Designing a minibinder against a Desulfotignum Nif-specific regulatory protein

The target is a sigma 54-family Nif-specific regulatory protein from Desulfotignum, possibly just one domain of it.

Target sequence: MAHQLTSITGIVIPASWDTSGAILGSAIVTFDEDIVTVADTRAGRLLLQHLRKTVTVRGTLTTGTGSKTIEVLDFHLSNPGDAA

Starting minibinder: SLLEEYIKKIESFGIKILSKDEDKNVITLVAAPAEAPAKQLRFDIIEFEGGRVSVIYQDPKKGKDGKPVLKKAKSLEEFEKALKKILKYIKAQ

Folding the sequences together gives this model.
Amino acid sequence: MAHQLTSITGIVIPASWDTSGAILGSAIVTFDEDIVTVADTRAGRLLLQHLRKTVTVRGTLTTGTGSKTIEVLDFHLSNPGDAA
Amino acid sequence: SLLEEYIKKIESFGIKILSKDEDKNVITLVAAPAEAPAKQLRFDIIEFEGGRVSVIYQDPKKGKDGKPVLKKAKSLEEFEKALKKILKYIKAQ
């Protein structure tokens, strides 16, 4: 259990959609090539406006068996080089 | 470009590209096999600094919660194996 806020930087991609093909949720692909699913919250859904862009996301990271999910507190757009 | 090599690999498997949304180093594709046009596939092809490429694709089987499971292929060889698995699953349907 983590109460700790974590910051991750990566590229936003689609991760879930409805039967019509509309995108319902996203994931962040980090520069270490990890896939972090974005939890379905109001802040997380705003990332759908930034598909294929690089973002830095602050939130609560949960690691499960074979999965990572972030519950987003806030985010900002970043340049790919800013992750360093 | 490396991104074009991945697109050519998709097409070499008889998978038709239906749409392409492109930013600097990322391409989002919607595609479908020519022999199963109702079975849409999604790929996100990402080129990282240093020329590394990852393709994010959906496992043909859904997760336990019924949601898509995302997988990655870090090389063209890994991607080729993924495409074979996807097409085998579709053919078995």

All structures and binding effects described here are computed predictions, not experimental observations.

The starting binder is our first template, the design to which replacements are made and against which they are judged. The first step, D23→E/D44→Y, is predicted to weaken binding greatly. E23 forms a salt bridge with target R52, and Y44 reaches beyond target I13 to P14 and W17. However, binder R42 loses its hydrogen bond to the backbone of target G21, and binder Q58 comes off target W17. The bulky ring may gain its contacts at its neighbours' expense, though either replacement could be responsible.

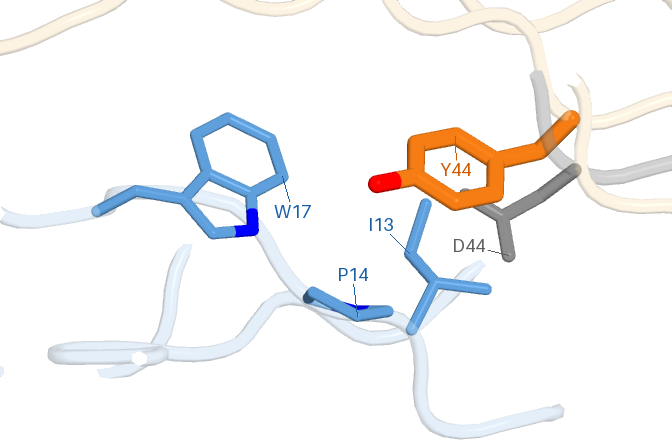
D44→Y beside target I13, P14 and W17, with the old side chain gray, the new one orange and target residues blue. The close-ups each come from a single predicted structure, whose polar contacts are dashed; a bond that most other predictions lack is treated as absent in the text.

Next, E22→R/R42→E is predicted to be very harmful. Binder R42 lay against target W17 and hydrogen-bonded to the G21 backbone, whereas glutamate only grazes target P14 and W17. A carboxylate is a poor partner for an aromatic face, which may explain the loss. R22 finds no lasting contact, and binder T28 loses its hydrogen bond to target R52.

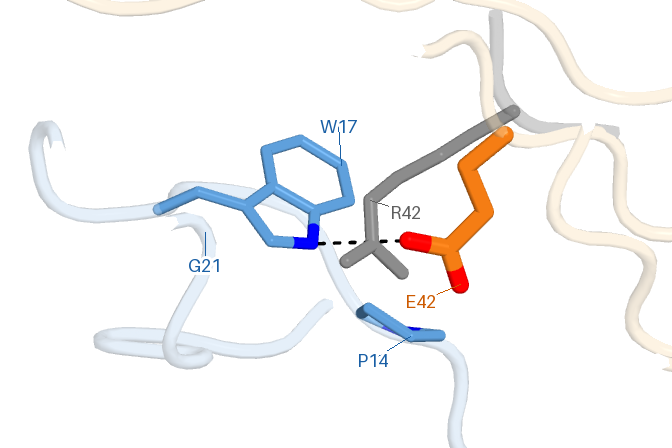
R42→E with target P14, W17 and G21.

With F48→D/K71→Y, predicted binding weakens sharply. Binder F48, on strand 3, rested against target F31 and E33, while K71 only brushed target I35. The variant cannot be placed reliably, so its contacts are unknown. I suspect the aspartate, which removes a hydrophobic ring and brings negative charge close to target E33.

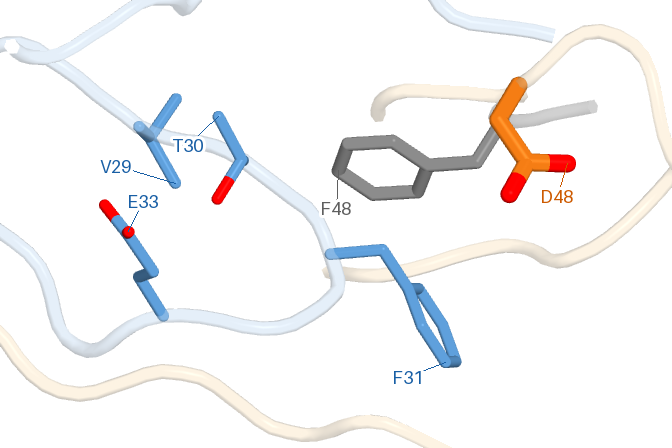
F48→D with target V29, T30, F31 and E33.

The pair V26→T/K74→R is predicted to weaken binding. T26 touches target I11 and R52 as valine did, and R74 stays against target E33. Binder D21 gains a salt bridge to target R52 while binder T28 loses its hydrogen bond there. A hydroxyl may suit target I11 less well than a methyl, but the contacts give no clear explanation.

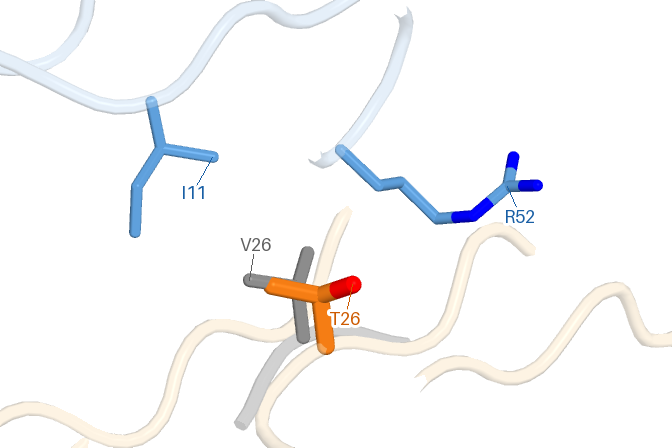
V26→T with target I11 and R52.

L70→F/K72→P is predicted to do substantial harm. Both sit on binder strand 5, where L70 contacted target A15 and I35, and K72 made a salt bridge to target D34 and a hydrogen bond to the E33 backbone. No dependable model of the complex emerges. Proline has neither a charge nor a backbone NH and fits poorly in strands, making it the likelier cause.

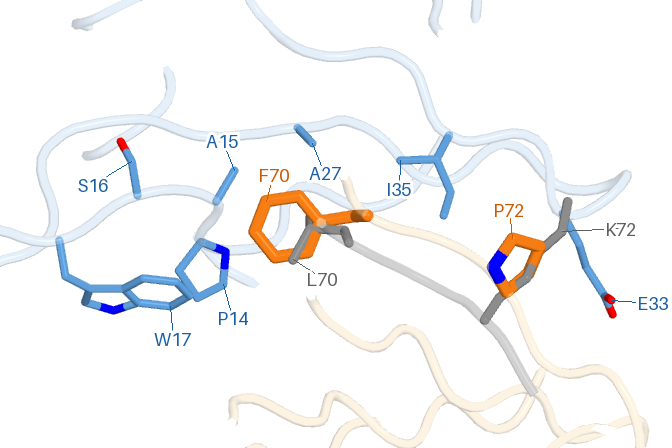
L70→F/K72→P with target P14, A15, S16, W17, A27, E33 and I35.

For R52→E/I56→L/K72→E, the prediction is much weaker binding. In the template, binder R52 pairs with target E33 and binder K72 with target D34, while I56 sits on target I13, V29 and I35. The variant's position is uncertain. Reversing both charges would be expected to turn attraction into repulsion at this acidic patch, although the leucine may contribute too.

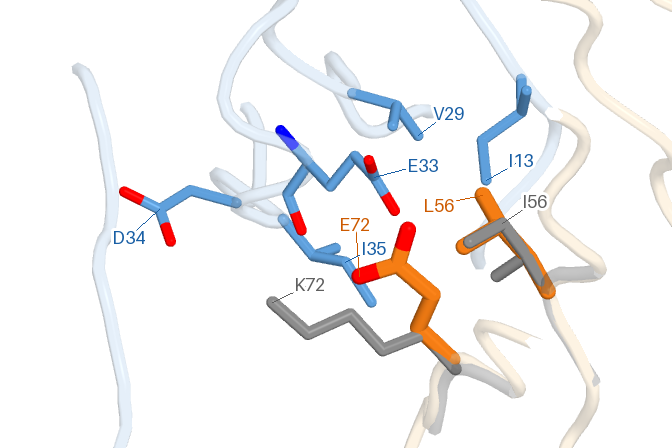
I56→L/K72→E, laid onto the earlier design's pose, with target I13, V29, E33, D34 and I35.

The step D21→E/F48→H is predicted to be harmful. E21, like the aspartate, hardly reaches target R52. H48 keeps the contact with target E33 but loses F31, and binder Q58 slips off target W17. A smaller, more polar ring seems an inadequate substitute for phenylalanine.

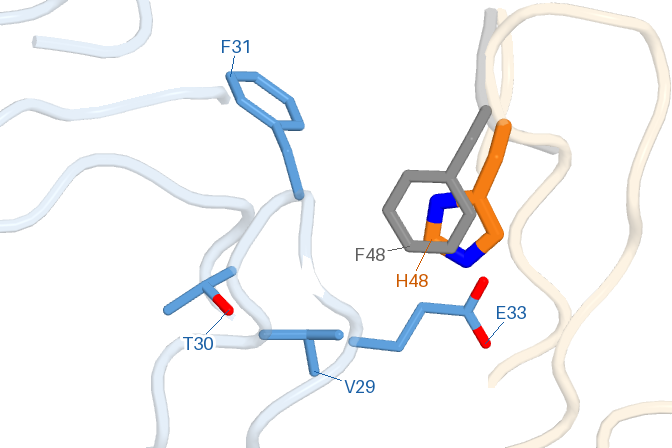
F48→H with target V29, T30, F31 and E33.

R42→Y/S54→T is predicted to strengthen binding. Y42 still lies against target W17, now offering an aromatic ring, but gives up the hydrogen bond to target G21. T54, on strand 4, retains serine's hydrogen bond to target E33 and adds a methyl group. Threonine also favors strand geometry, so it may steady the binding face. This step cannot separate the two effects, and both replacements enter the template.

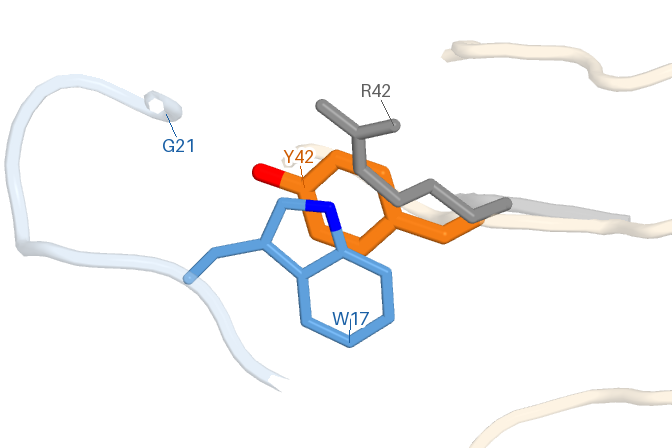
R42→Y with target W17 and G21.

On this new template, Y42→K/L70→F is predicted to be harmless, with no real gain. K42 maintains contact with target W17, and F70 adds target A27 to leucine's partners, A15 and I35. Among smaller shifts, binder Q58 gains a hydrogen bond to the target A15 backbone and binder P68 leaves target S16. Phenylalanine apparently fits at 70, which strengthens the earlier case against P72. The template stays as it is.

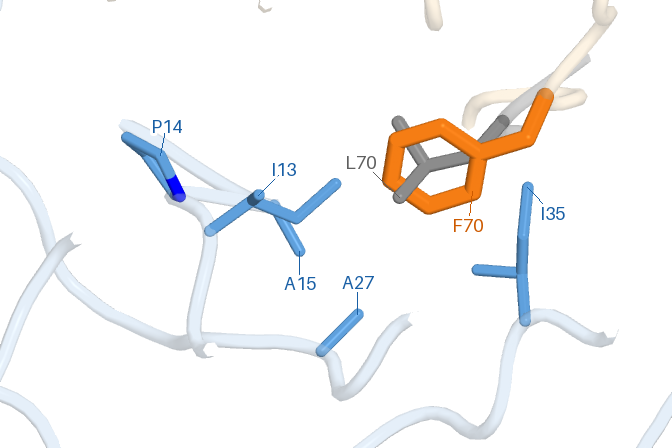
L70→F with target I13, P14, A15, A27 and I35.

Q40→D/Y42→R leaves predicted binding essentially unchanged, and is not carried forward. Binder loop residue 40 loses a marginal contact with target G21, while the restored arginine rests on target W17. Tyrosine, lysine and arginine thus all seem acceptable at 42, as one might expect of aromatic or cationic groups beside a tryptophan. This also suggests that T54 supplied much of the earlier gain.

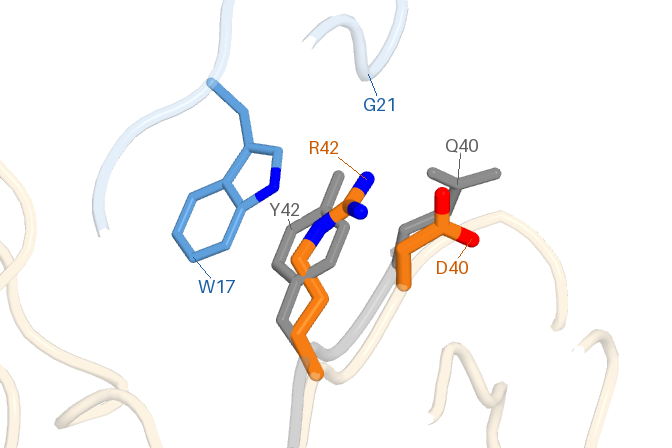
Q40→D/Y42→R with target W17 and G21.

The conservative-looking D23→E/I56→L is predicted to weaken binding severely. E23 still touches target R52, and L56 still touches target I13, V29 and I35, so the contacts do not explain the result. Isoleucine's branching may fit that hydrophobic surface better. But each replacement has already appeared in another strongly disfavored variant, and neither can be singled out.

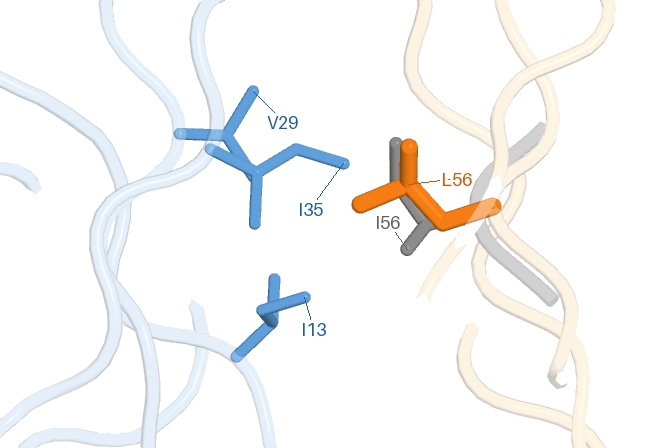
I56→L with target I13, V29 and I35.

E22→L/N25→Y/F48→V is predicted to be highly damaging. L22 has no stable partner, and Y25 exchanges a faint contact with target I11 for one with target P80. V48 touches target E33 but no longer F31, and binder T28 loses contact with target P14. As with histidine at 48, losing F31 accompanies a worse prediction, suggesting that hydrophobicity without sufficient reach is not enough.

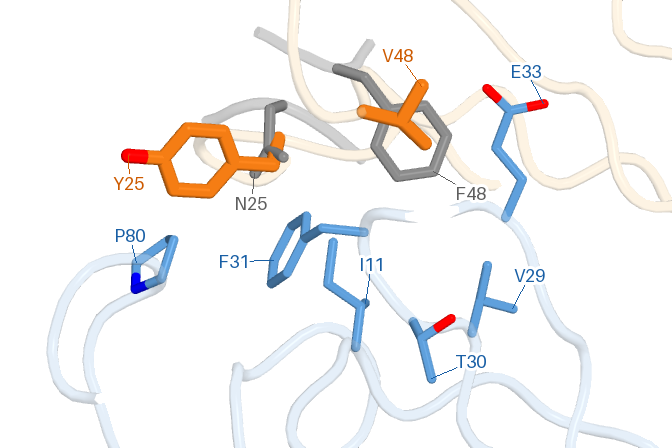
N25→Y/F48→V with target I11, V29, T30, F31, E33 and P80.

The combination D21→N/D44→T/K85→R is predicted to be helpful. N21 settles against target R52, which aspartate barely reached. T44 stays on target I13, and nearby binder I46 picks up target I11. Removing a charge beside these isoleucines, with a compact residue that favors strands, plausibly improves the fit. Position 85, in a binder helix, has no steady target contact before or after. The credit cannot be divided, and all three join the template.

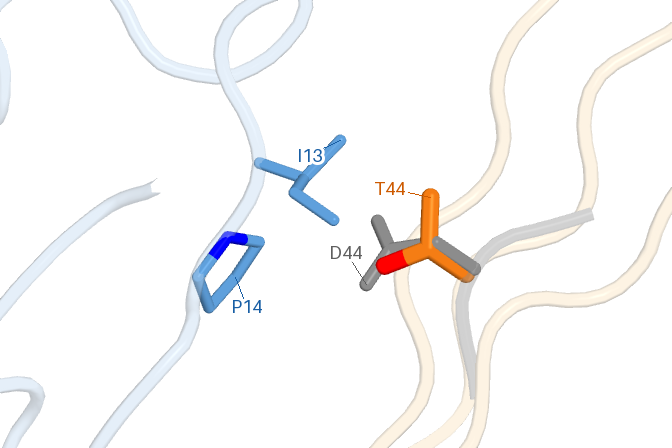
D44→T with target I13 and P14.

I46→K/L70→F is predicted to cause a large loss of binding. Binder I46 covered target I11 and V29, and L70 lay on target A15 and I35; the variant has no reliable bound arrangement. Since F70 was tolerated alongside K42, the probable cause is lysine forcing a charge onto a hydrophobic surface.

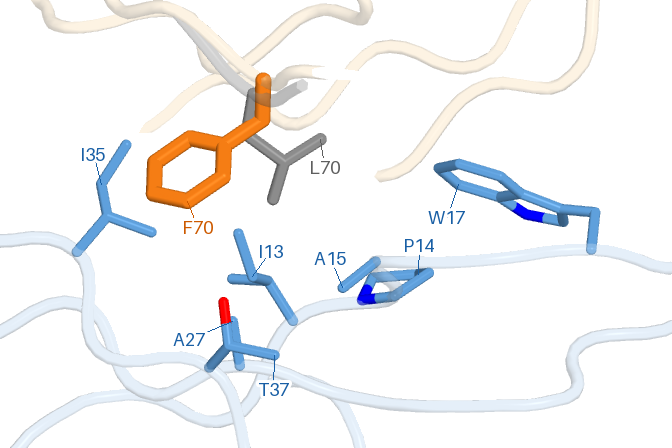
L70→F, laid onto the earlier design's pose, with target I13, P14, A15, W17, A27, I35 and T37.

Q40→F/Q58→E is predicted to be about neutral. F40 rests on target S20, where glutamine only skimmed S20 and G21, and E58 keeps the contact with target W17. These positions appear fairly permissive, and the template is retained.

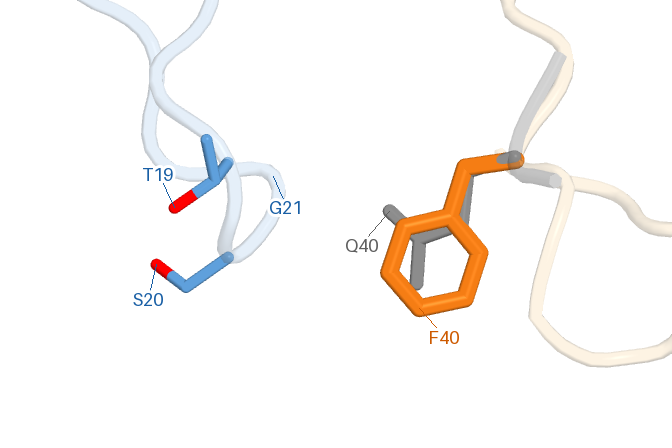
Q40→F with target T19, S20 and G21.

With N21→Q/P33→I/I46→T, binding is predicted to weaken. Q21 remains against target R52, and binder position 33 has no lasting target contact in either form. T46, however, loses target V29 and scarcely reaches I11. Threonine preserves isoleucine's branching but is shorter and more polar, probably leaving this patch poorly covered.

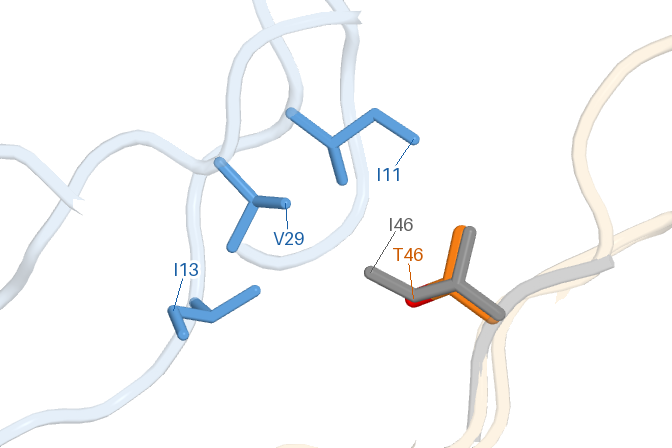
I46→T with target I11, I13 and V29.

V26→L/F48→I/K72→E is predicted to be very harmful. It alters the binder's contacts with target I11 and R52 at position 26, with F31 and E33 at 48, and with the E33 backbone and I35 at 72. The resulting complex is too uncertain to interpret. Losing the ring and adding an acid near target E33 both echo earlier setbacks, and L26 could also matter.

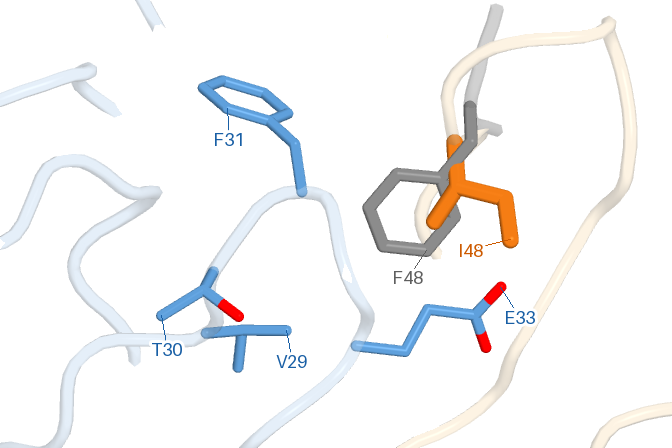
F48→I, laid onto the earlier design's pose, with target V29, T30, F31 and E33.

The best design overall is therefore the template carrying D21→N/R42→Y/D44→T/S54→T/K85→R. It is predicted to bind far better than the starting design, with a confidently modelled interface.

Final minibinder: SLLEEYIKKIESFGIKILSKNEDKNVITLVAAPAEAPAKQLYFTIIEFEGGRVTVIYQDPKKGKDGKPVLKKAKSLEEFEKALKRILKYIKAQ

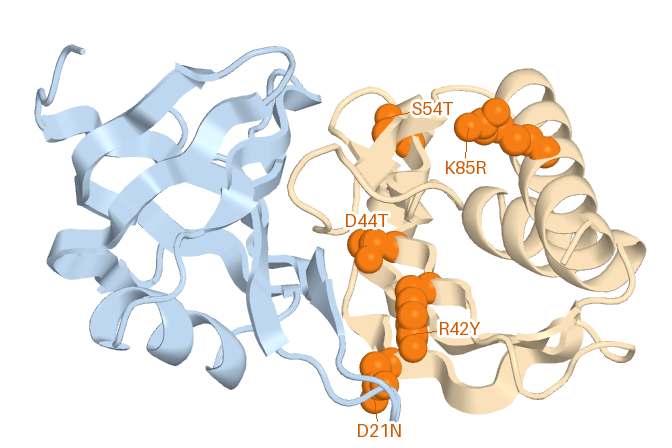
The final complex, with the target pale blue, the binder pale orange and side chains that differ from the start shown as orange spheres.

What this target seems to want is a binder sheet with a hydrophobic centre and suitably matched polar edges, bearing in mind that every replacement was tested alongside others. The predictions favor isoleucine at binder 46 and 56 to cover target I11, I13, V29 and I35, with a compact, uncharged threonine at 44. They favor phenylalanine at 48 to reach target F31, valine at 26 against target I11, and either leucine or phenylalanine at 70 over target A15 and I35.

Around target E33, the predictions favor positive charge and hydrogen-bond donors: binder R52, K72 and T54. Target W17 accepts an aromatic or long cationic side chain at binder 42. Target R52 is best met by binder N21, D23 and T28, the aspartate providing a salt bridge and the threonine a hydrogen bond.

The predictions argue against acids at binder 42, 48, 52 or 72, proline at 72, polar or charged residues at 46, and smaller side chains at 48. Tyrosine at 44, glutamate at 23 and leucine at 56 are also suspect. Extra contacts alone do not ensure stronger predicted binding; the favored changes keep the hydrophobic core and the charge pairing at target E33 intact.